Mutating a minibinder against a Microbacterium DUF2795 protein

The starting design was a helical minibinder of 94 residues that lay against its target with its first two helices and the loop between them. The target was a DUF2795 domain-containing protein from Microbacterium, and the sequence used may be just one domain of it.

Target sequence: MSPSPDLRRFLAEMEFPAAKDDLVREAIRDGLDRDDIAAIEQLRGYSYSARWQILTALRLGRPSADALVPA

Starting design: SLRRLARAEKAHNEAANKVWEALNDEPITKEVIRNLGKALQNYDPKLFIAVSKKILGQIKDGAKREEVRRLLAEVRARMLAVRAQMAEVAREHN

Modelled complex:
């Protein structure tokens, strides 16, 4: 499952490293829809060093214990 | 030398971002995506080479496949640079 075009654009414009709480706050401020904000809220990590880490997690869906976890 | 490591990590992340953008609409299986993430997270060049071959095998369009091949080669180069800087930092910490 691919992230929405709006979510991809949002992530391309964010500065990294970014805390998950900052991602949620900025996503709300940028007006992303409820599904996109929920996807960010369900990320397992607290902080992300690059958008590829988020995109990987979203493409895998809700990660299991063996899924990528950001540093 | 911590500044040099941070610059190498940034360049690696930028190259990795480009691969992800190029793969967004490609039918890469979840197993391969998971292993790509693992190789990138751990700066693992052996796993990265193996995953790269599988990615290229899952791309149907030849022009897209060659674009991705170039981007993956750039990631590999940046990954090796990060590993070199990590080794330098570790040596200086002793």
């Amino acid at each position: 499952m691919s992230p929405s075009p709006d979510l991809r654009r949002f992530l391309a414009e964010m500065e990294f490293p970014a805390a998950k709480d900052d991602l949620v706050r900025e996503a709300i401020r940028d007006g992303l829809d409820r599904d996109d904000i929920a996807a960010i809220e369900q990320l397992r990590g607290y902080s992300y060093s690059a958008r590829w880490q988020i995109l990987t997690a979203l493409r895998l869906g809700r990660p299991s214990a063996d899924a990528l976890v950001p540093a | 030398s911590l500044r040099r490591l941070a610059r190498a990590e940034k360049a690696h992340n930028e190259a990795a971002n480009k691969v992800w953008e190029a793969l967004n609409d490609e039918p890469i299986t979840k197993e391969v995506i998971r292993n790509l993430g693992k190789a990138l997270q751990n700066y693992d060049p052996k796993l990265f080479i193996a995953v790269s071959k599988k990615i290229l095998g899952q791309i149907k369009d030849g022009a897209k496949r060659e674009e991705v091949r170039r981007l993956l080669a750039e990631v590999r180069a940046r990954m090796l640079a990060v590993r070199a800087q990590m080794a330098e930092v570790a040596r200086e910490h002793n």

From the binder's first helix, Asn13, Ala16, Asn17 and Trp20 gathered around the target's Trp52, joined by Leu40 from the second helix. The binder's backbone at Leu23 and Glu26 hydrogen-bonded to the target's Arg59, while Lys30, Ile33 and Arg34 of the second helix met the target's Leu60. Nobody measured binding, and every structure and outcome here came from a computer prediction. Each candidate was made from the best design so far and compared with it.

The first candidate carried K30D, in the second helix, where the lysine had rested against the target's Leu60. Predicted binding stayed about the same, and the mutation was not kept. Aspartate still reached Leu60, so this contact apparently needed neither a long side chain nor a positive charge.

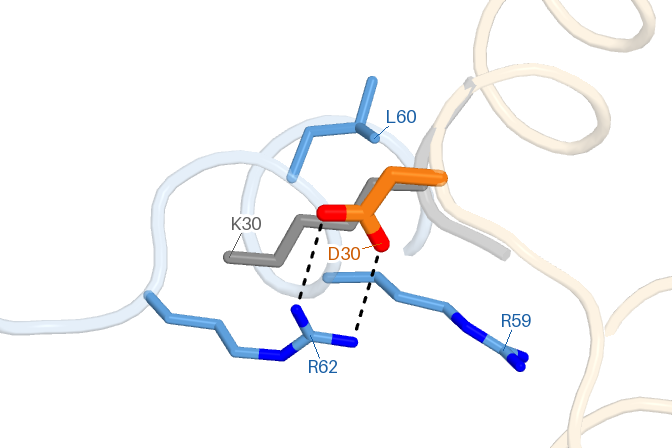
K30D near the target's Arg59, Leu60 and Arg62, with the old side chain in gray, the new one in orange and target residues in blue. Each close-up shows one of several predicted models, with close polar atoms joined by dashes; the text counts only contacts that most of the models share.

Next came A16V, at a first-helix alanine that sat against the target's Trp52. This was predicted to weaken binding. Valine still touched the ring, but the binder's Asn17 lost its contact and backbone hydrogen bond with Trp52, and its Gln41 lost a hydrogen bond to the target's Gln53. The extra bulk probably nudged the surfaces apart.

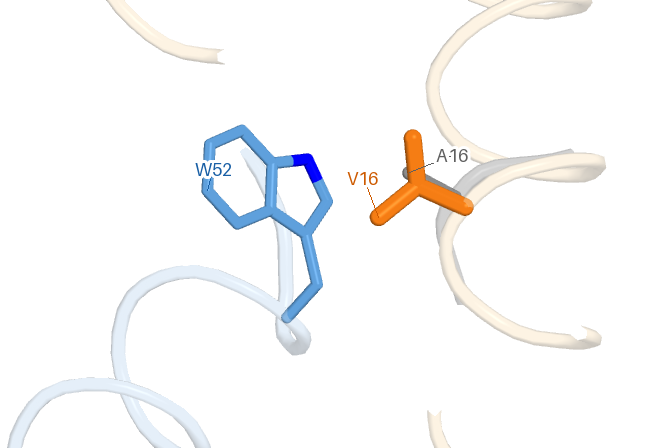
A16V beside the target's Trp52.

I28F changed a loop isoleucine that only grazed the target's Arg59. The model saw no real difference in binding, and isoleucine stayed. An aromatic ring can stack against arginine, but this phenylalanine remained at the fringe, just as its predecessor had.

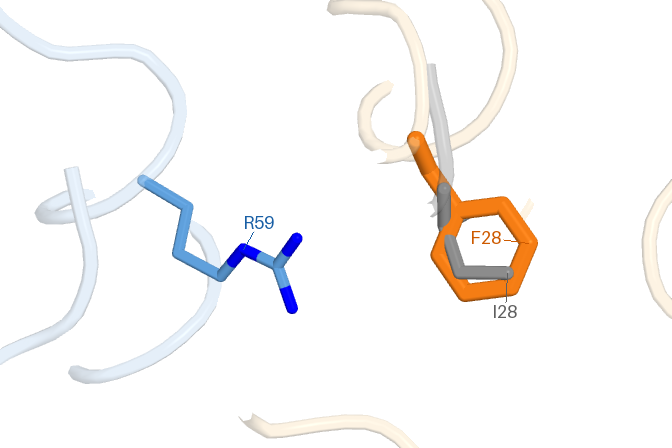
I28F and the target's Arg59.

One candidate combined N17S and L40M. In the first helix, Asn17 had touched the target's Arg51 and Trp52 and hydrogen-bonded to the Trp52 backbone; from the second, Leu40 had leaned on Trp52. The pair was predicted to strengthen binding, and this became the best design so far.

Serine kept the hydrogen bond and the Arg51 contact while giving up its packing against Trp52, which methionine still touched. Elsewhere, the binder's Glu14 and Asp25 formed salt bridges with the target's Arg51 and Arg8, respectively, and its Glu21 came against Arg51. A smaller residue and a more flexible one may have let the helices settle, though neither could be credited alone.

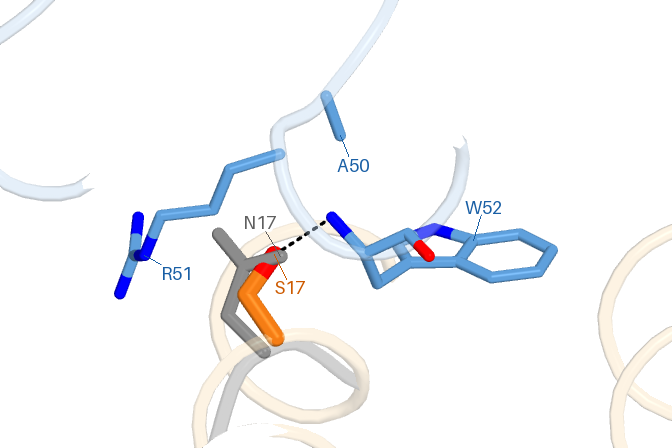
N17S with the target's Ala50, Arg51 and Trp52.

W20M then replaced a first-helix tryptophan that lay across the target's Trp52, Leu55 and Thr56. Predicted binding strengthened again, and the mutation was carried forward. Methionine reached the same residues, although the newly gained contacts of the binder's Glu14, Glu21 and Asp25 dropped away. The contacts alone did not explain the gain; perhaps a flexible hydrophobic chain fitted this surface more easily than a broad, rigid ring.

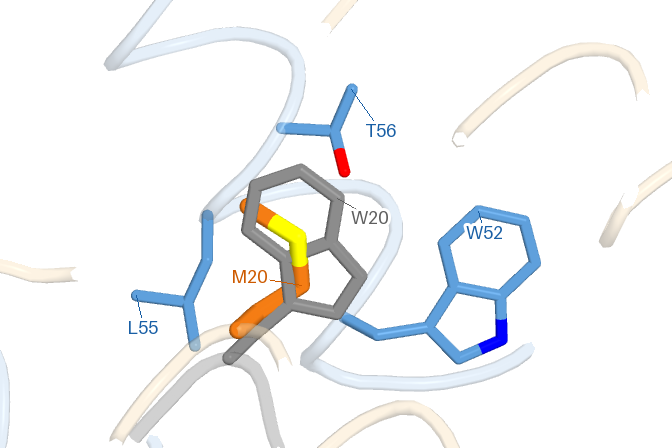
W20M with the target's Trp52, Leu55 and Thr56.

With I33E, the mutation fell on a second-helix isoleucine nestled against the target's Arg59 and Leu60. It was predicted to weaken binding severely. Glutamate kept both contacts and even formed a salt bridge with Arg59, but the backbone of the binder's Glu26 lost its hydrogen bond to that arginine. The salt bridge probably could not repay the cost of putting a charge beside a leucine and disturbing the loop's hold.

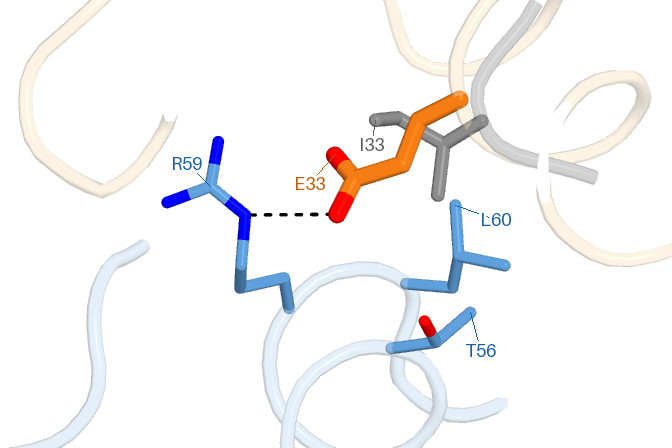
I33E with the target's Thr56, Arg59 and Leu60.

I28L returned to the loop isoleucine at the edge of the target's Arg59. It left predicted binding essentially unchanged and was set aside. Leucine, like phenylalanine, only brushed the arginine, suggesting that the shape of this hydrophobic side chain mattered little.

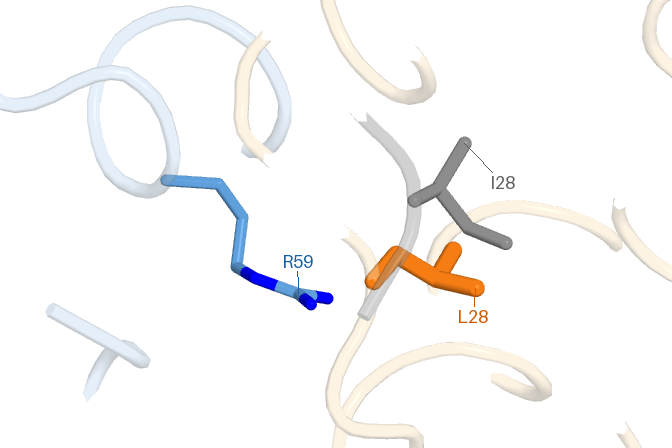
I28L and the target's Arg59.

In the second helix, R34K exchanged an arginine that had lain against the target's Leu60. No appreciable change in binding was predicted, so arginine remained. Lysine made the same contact, plausibly because both residues offer a hydrocarbon stem behind a positive tip.

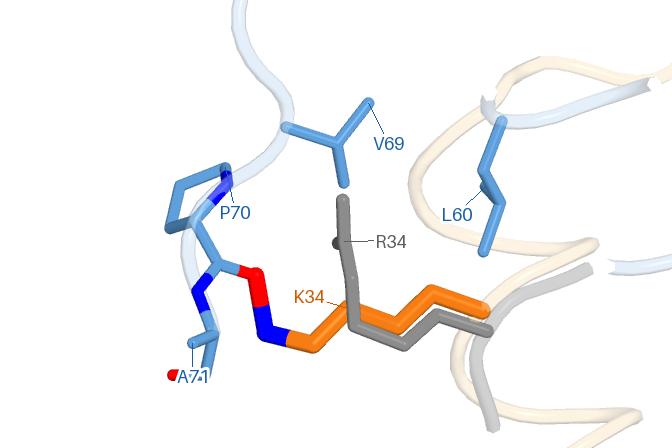
R34K with the target's Leu60, Val69, Pro70 and Ala71.

Farther along that helix, Q41M removed a glutamine that hydrogen-bonded to the target's Gln53. The candidate came out level in predicted binding and was not adopted. Methionine could not keep the hydrogen bond, but it nestled against the target's Trp52, Gln53 and Leu68. The added packing may have roughly paid for the lost polar contact.

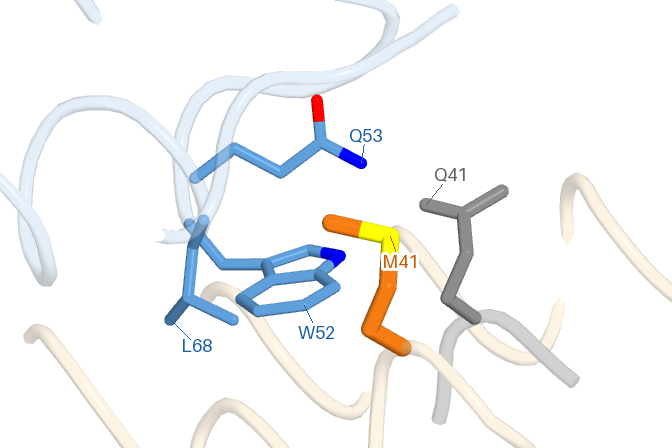
Q41M with the target's Trp52, Gln53 and Leu68.

Another candidate paired A16G with L23I, both in the first helix. Ala16 had sat against the target's Trp52, and Leu23 had hydrogen-bonded through its backbone to the target's Arg59. Together they were predicted to have little effect on binding, and neither was retained. Glycine all but lost touch with Trp52, while isoleucine preserved the hydrogen bond, which did not involve the side chain. Both seemed tolerable, although opposing effects could have cancelled.

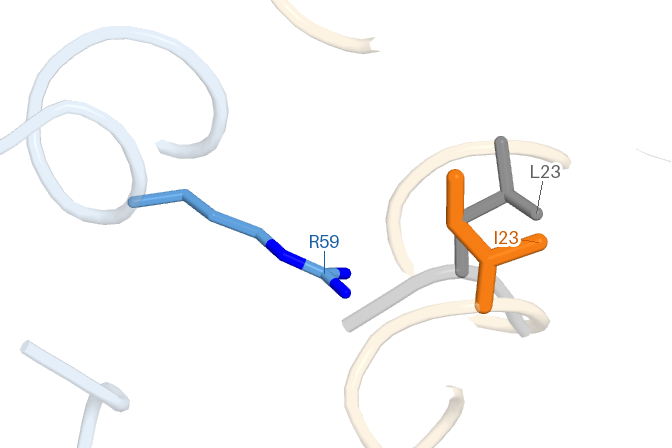
L23I and the target's Arg59.

A16I put isoleucine in place of the same alanine next to the target's Trp52. Here the prediction was for much weaker binding. Isoleucine touched the ring, but the binder's Ser17 lost its hydrogen bond to the Trp52 backbone, and its Met20 came away from Trp52 and Leu55. A new salt bridge from the binder's Glu21 to the target's Arg8 did not rescue it. Like valine, this branched residue seemed to wedge its neighbors away from the target.

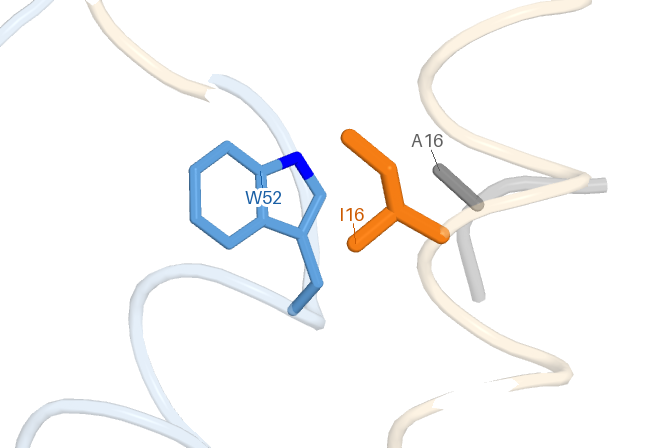
A16I beside the target's Trp52.

P27D altered a loop proline that had no lasting contact with the target. Binding was predicted to be much as before, and proline stayed. Aspartate found no consistent partner either, so adding a negative charge to the loop near the target's Arg59 apparently achieved little.

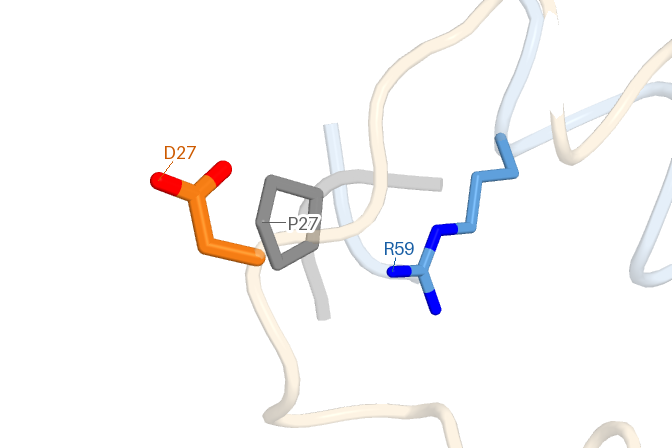
P27D and the target's Arg59.

E21M took out a first-helix glutamate that, in the best design so far, formed a salt bridge with the target's Arg51. The swap was predicted to weaken binding. Methionine lay against the target's Leu55 instead, while the binder's Asn24 gained a backbone hydrogen bond with the target's Ser2 and its Asp25 paired with Arg8. Those additions apparently did not make up for losing an acid opposite Arg51.

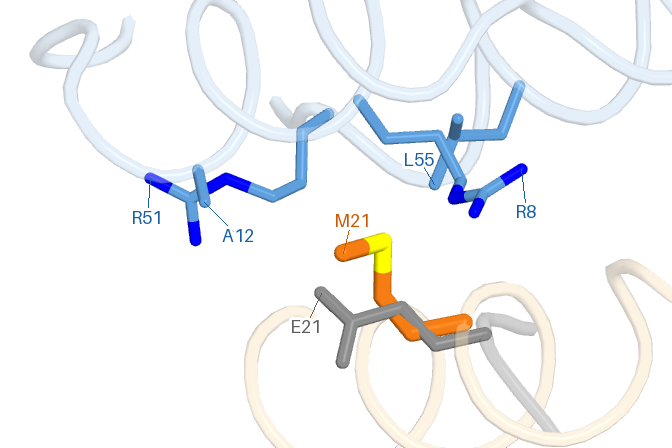
E21M with the target's Arg8, Ala12, Arg51 and Leu55.

A16R placed a long, charged side chain where alanine met the target's Trp52. Predicted binding weakened. Arginine touched the ring, and so now did the binder's Ser17, but its Asn13 no longer packed against it. Arginine often pairs well with tryptophan, yet the results with valine and isoleucine suggested that space here was simply too tight.

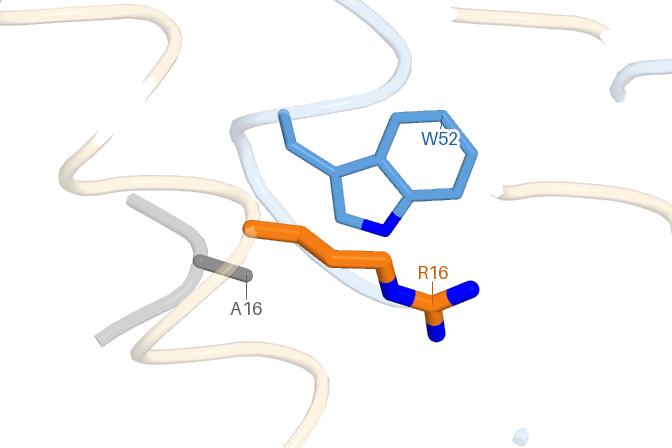
A16R beside the target's Trp52.

E21D shortened the glutamate that paired with the target's Arg51 by one carbon. This was predicted to strengthen binding, and the candidate took over as the best design so far. Aspartate kept the salt bridge, so no new contact accounted for the gain. A shorter acid has less freedom to lose on pairing and may have held its charge in a better position.

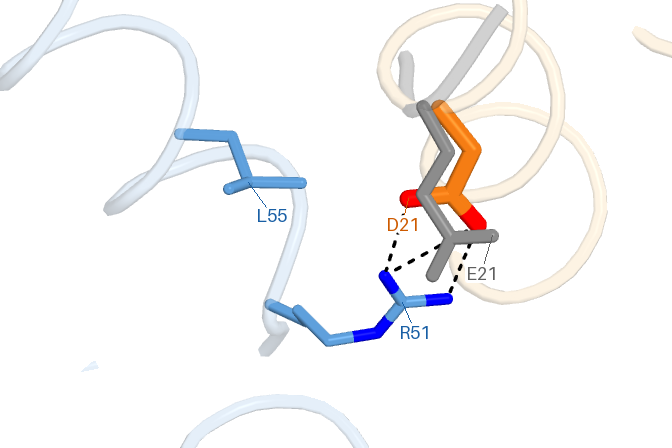
E21D with the target's Arg51 and Leu55.

S17N and V51A were then tried together. The first restored asparagine where serine touched the target's Arg51 and hydrogen-bonded to the Trp52 backbone; the second trimmed a valine in the binder's third helix that had no regular contact with the target. Predicted binding hardly moved, and both were dropped. Asparagine made the same contacts as serine, and alanine stayed clear of the target. Either polar residue therefore seemed workable at position 17, though the accompanying mutation blurred the comparison.

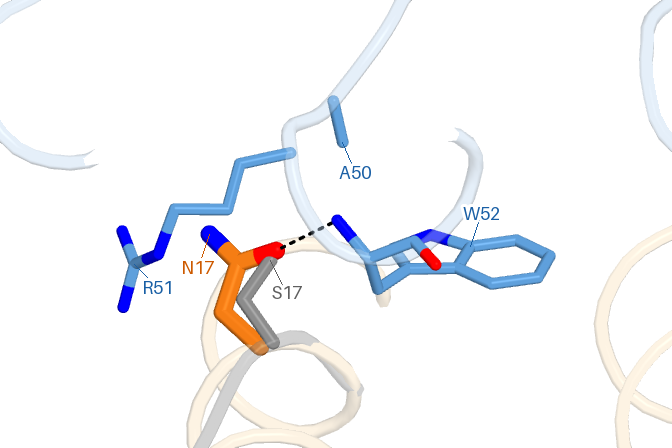
S17N with the target's Ala50, Arg51 and Trp52.

I33Y set an aromatic ring where isoleucine had met the target's Arg59 and Leu60. The model predicted weaker binding. Tyrosine touched Arg59 but not Leu60, and the backbone hydrogen bonds from the binder's Leu23 and Glu26 to Arg59 gave way to bonds from its Asn24. As with glutamate, replacing the compact hydrophobic residue seemed to unsettle the way the binder held that arginine.

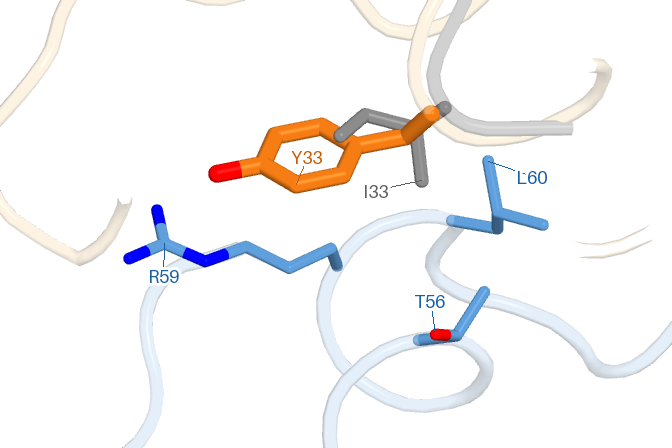
I33Y with the target's Thr56, Arg59 and Leu60.

M20L came together with K38E. Met20 had spanned the target's Trp52, Leu55 and Thr56, whereas Lys38, in the second helix, made no sustained contact with the target. The combination was predicted neither to strengthen nor to weaken binding appreciably, and it was not kept. Leucine held on to Trp52 and Leu55 but not Thr56, and glutamate found no partner. A medium-sized aliphatic residue seemed sufficient at position 20, with the caveat that two things had changed.

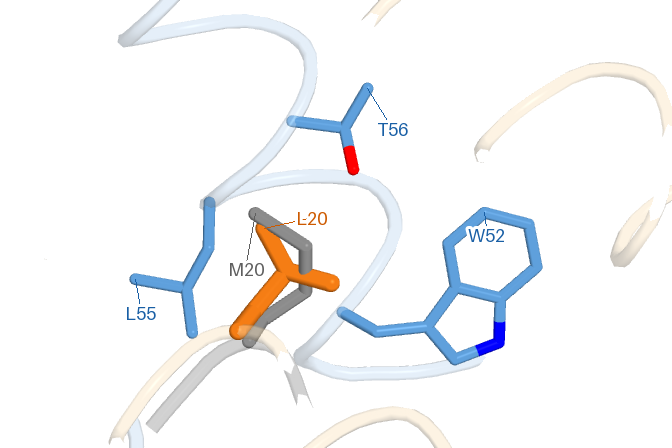
M20L with the target's Trp52, Leu55 and Thr56.

N13I was paired with R34Y. In the first helix, Asn13 had touched the target's Ala50 and Trp52 and hydrogen-bonded to the latter; in the second, Arg34 had rested on Leu60. This candidate was predicted to weaken binding sharply. Isoleucine retained only Ala50, tyrosine still met Leu60, and the binder's Asn24 gained a backbone hydrogen bond with the target's Arg59. Losing the hold on Trp52 was a plausible cause, but the two mutations were never tested separately.

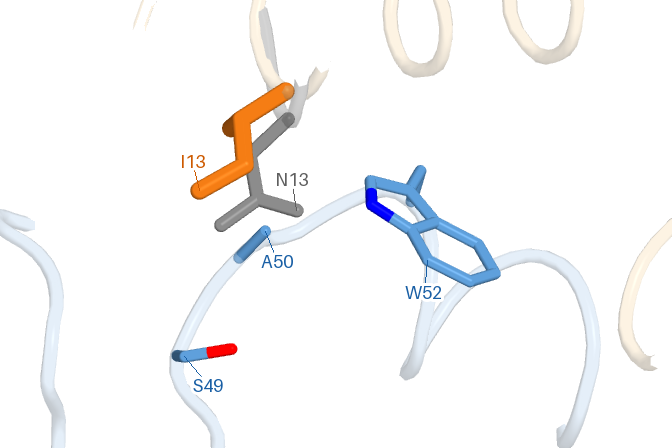
N13I with the target's Ser49, Ala50 and Trp52.

The best design overall carried N17S, W20M, E21D and L40M. It was predicted to bind far more strongly than the starting design, and its interface was modelled with confidence.

Final design: SLRRLARAEKAHNEAASKVMDALNDEPITKEVIRNLGKAMQNYDPKLFIAVSKKILGQIKDGAKREEVRRLLAEVRARMLAVRAQMAEVAREHN

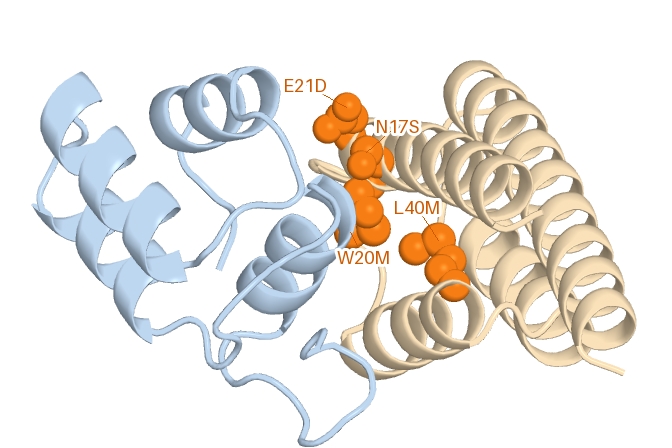
The whole final complex, with the target in pale blue, the binder in pale orange and the side chains that differ from the start as orange spheres.

What the predictions favored, then, was a close fit around the target's Trp52. On the binder, that meant a small residue at 16, a medium-sized hydrophobic one at 20 in preference to tryptophan, and serine or asparagine at 17 to hydrogen-bond to the Trp52 backbone. Asn13 and Met40 completed this cluster and looked worth keeping, although neither was tested in isolation. Opposite the target's Arg51, the predictions favored an acid at binder position 21, with aspartate ahead of glutamate.

At the target's Arg59 and Leu60, they favored the compact, hydrophobic Ile33, together with backbone hydrogen bonds to Arg59 from binder positions 23 and 26. Positions 27, 28, 30 and 41 tolerated the substitutions tried, and 34 accepted lysine. The things to avoid, by these predictions, were anything larger than alanine at 16, an acid or a bulky ring at 33, and the loss of negative charge at 21, even when the mutation brought new contacts of its own.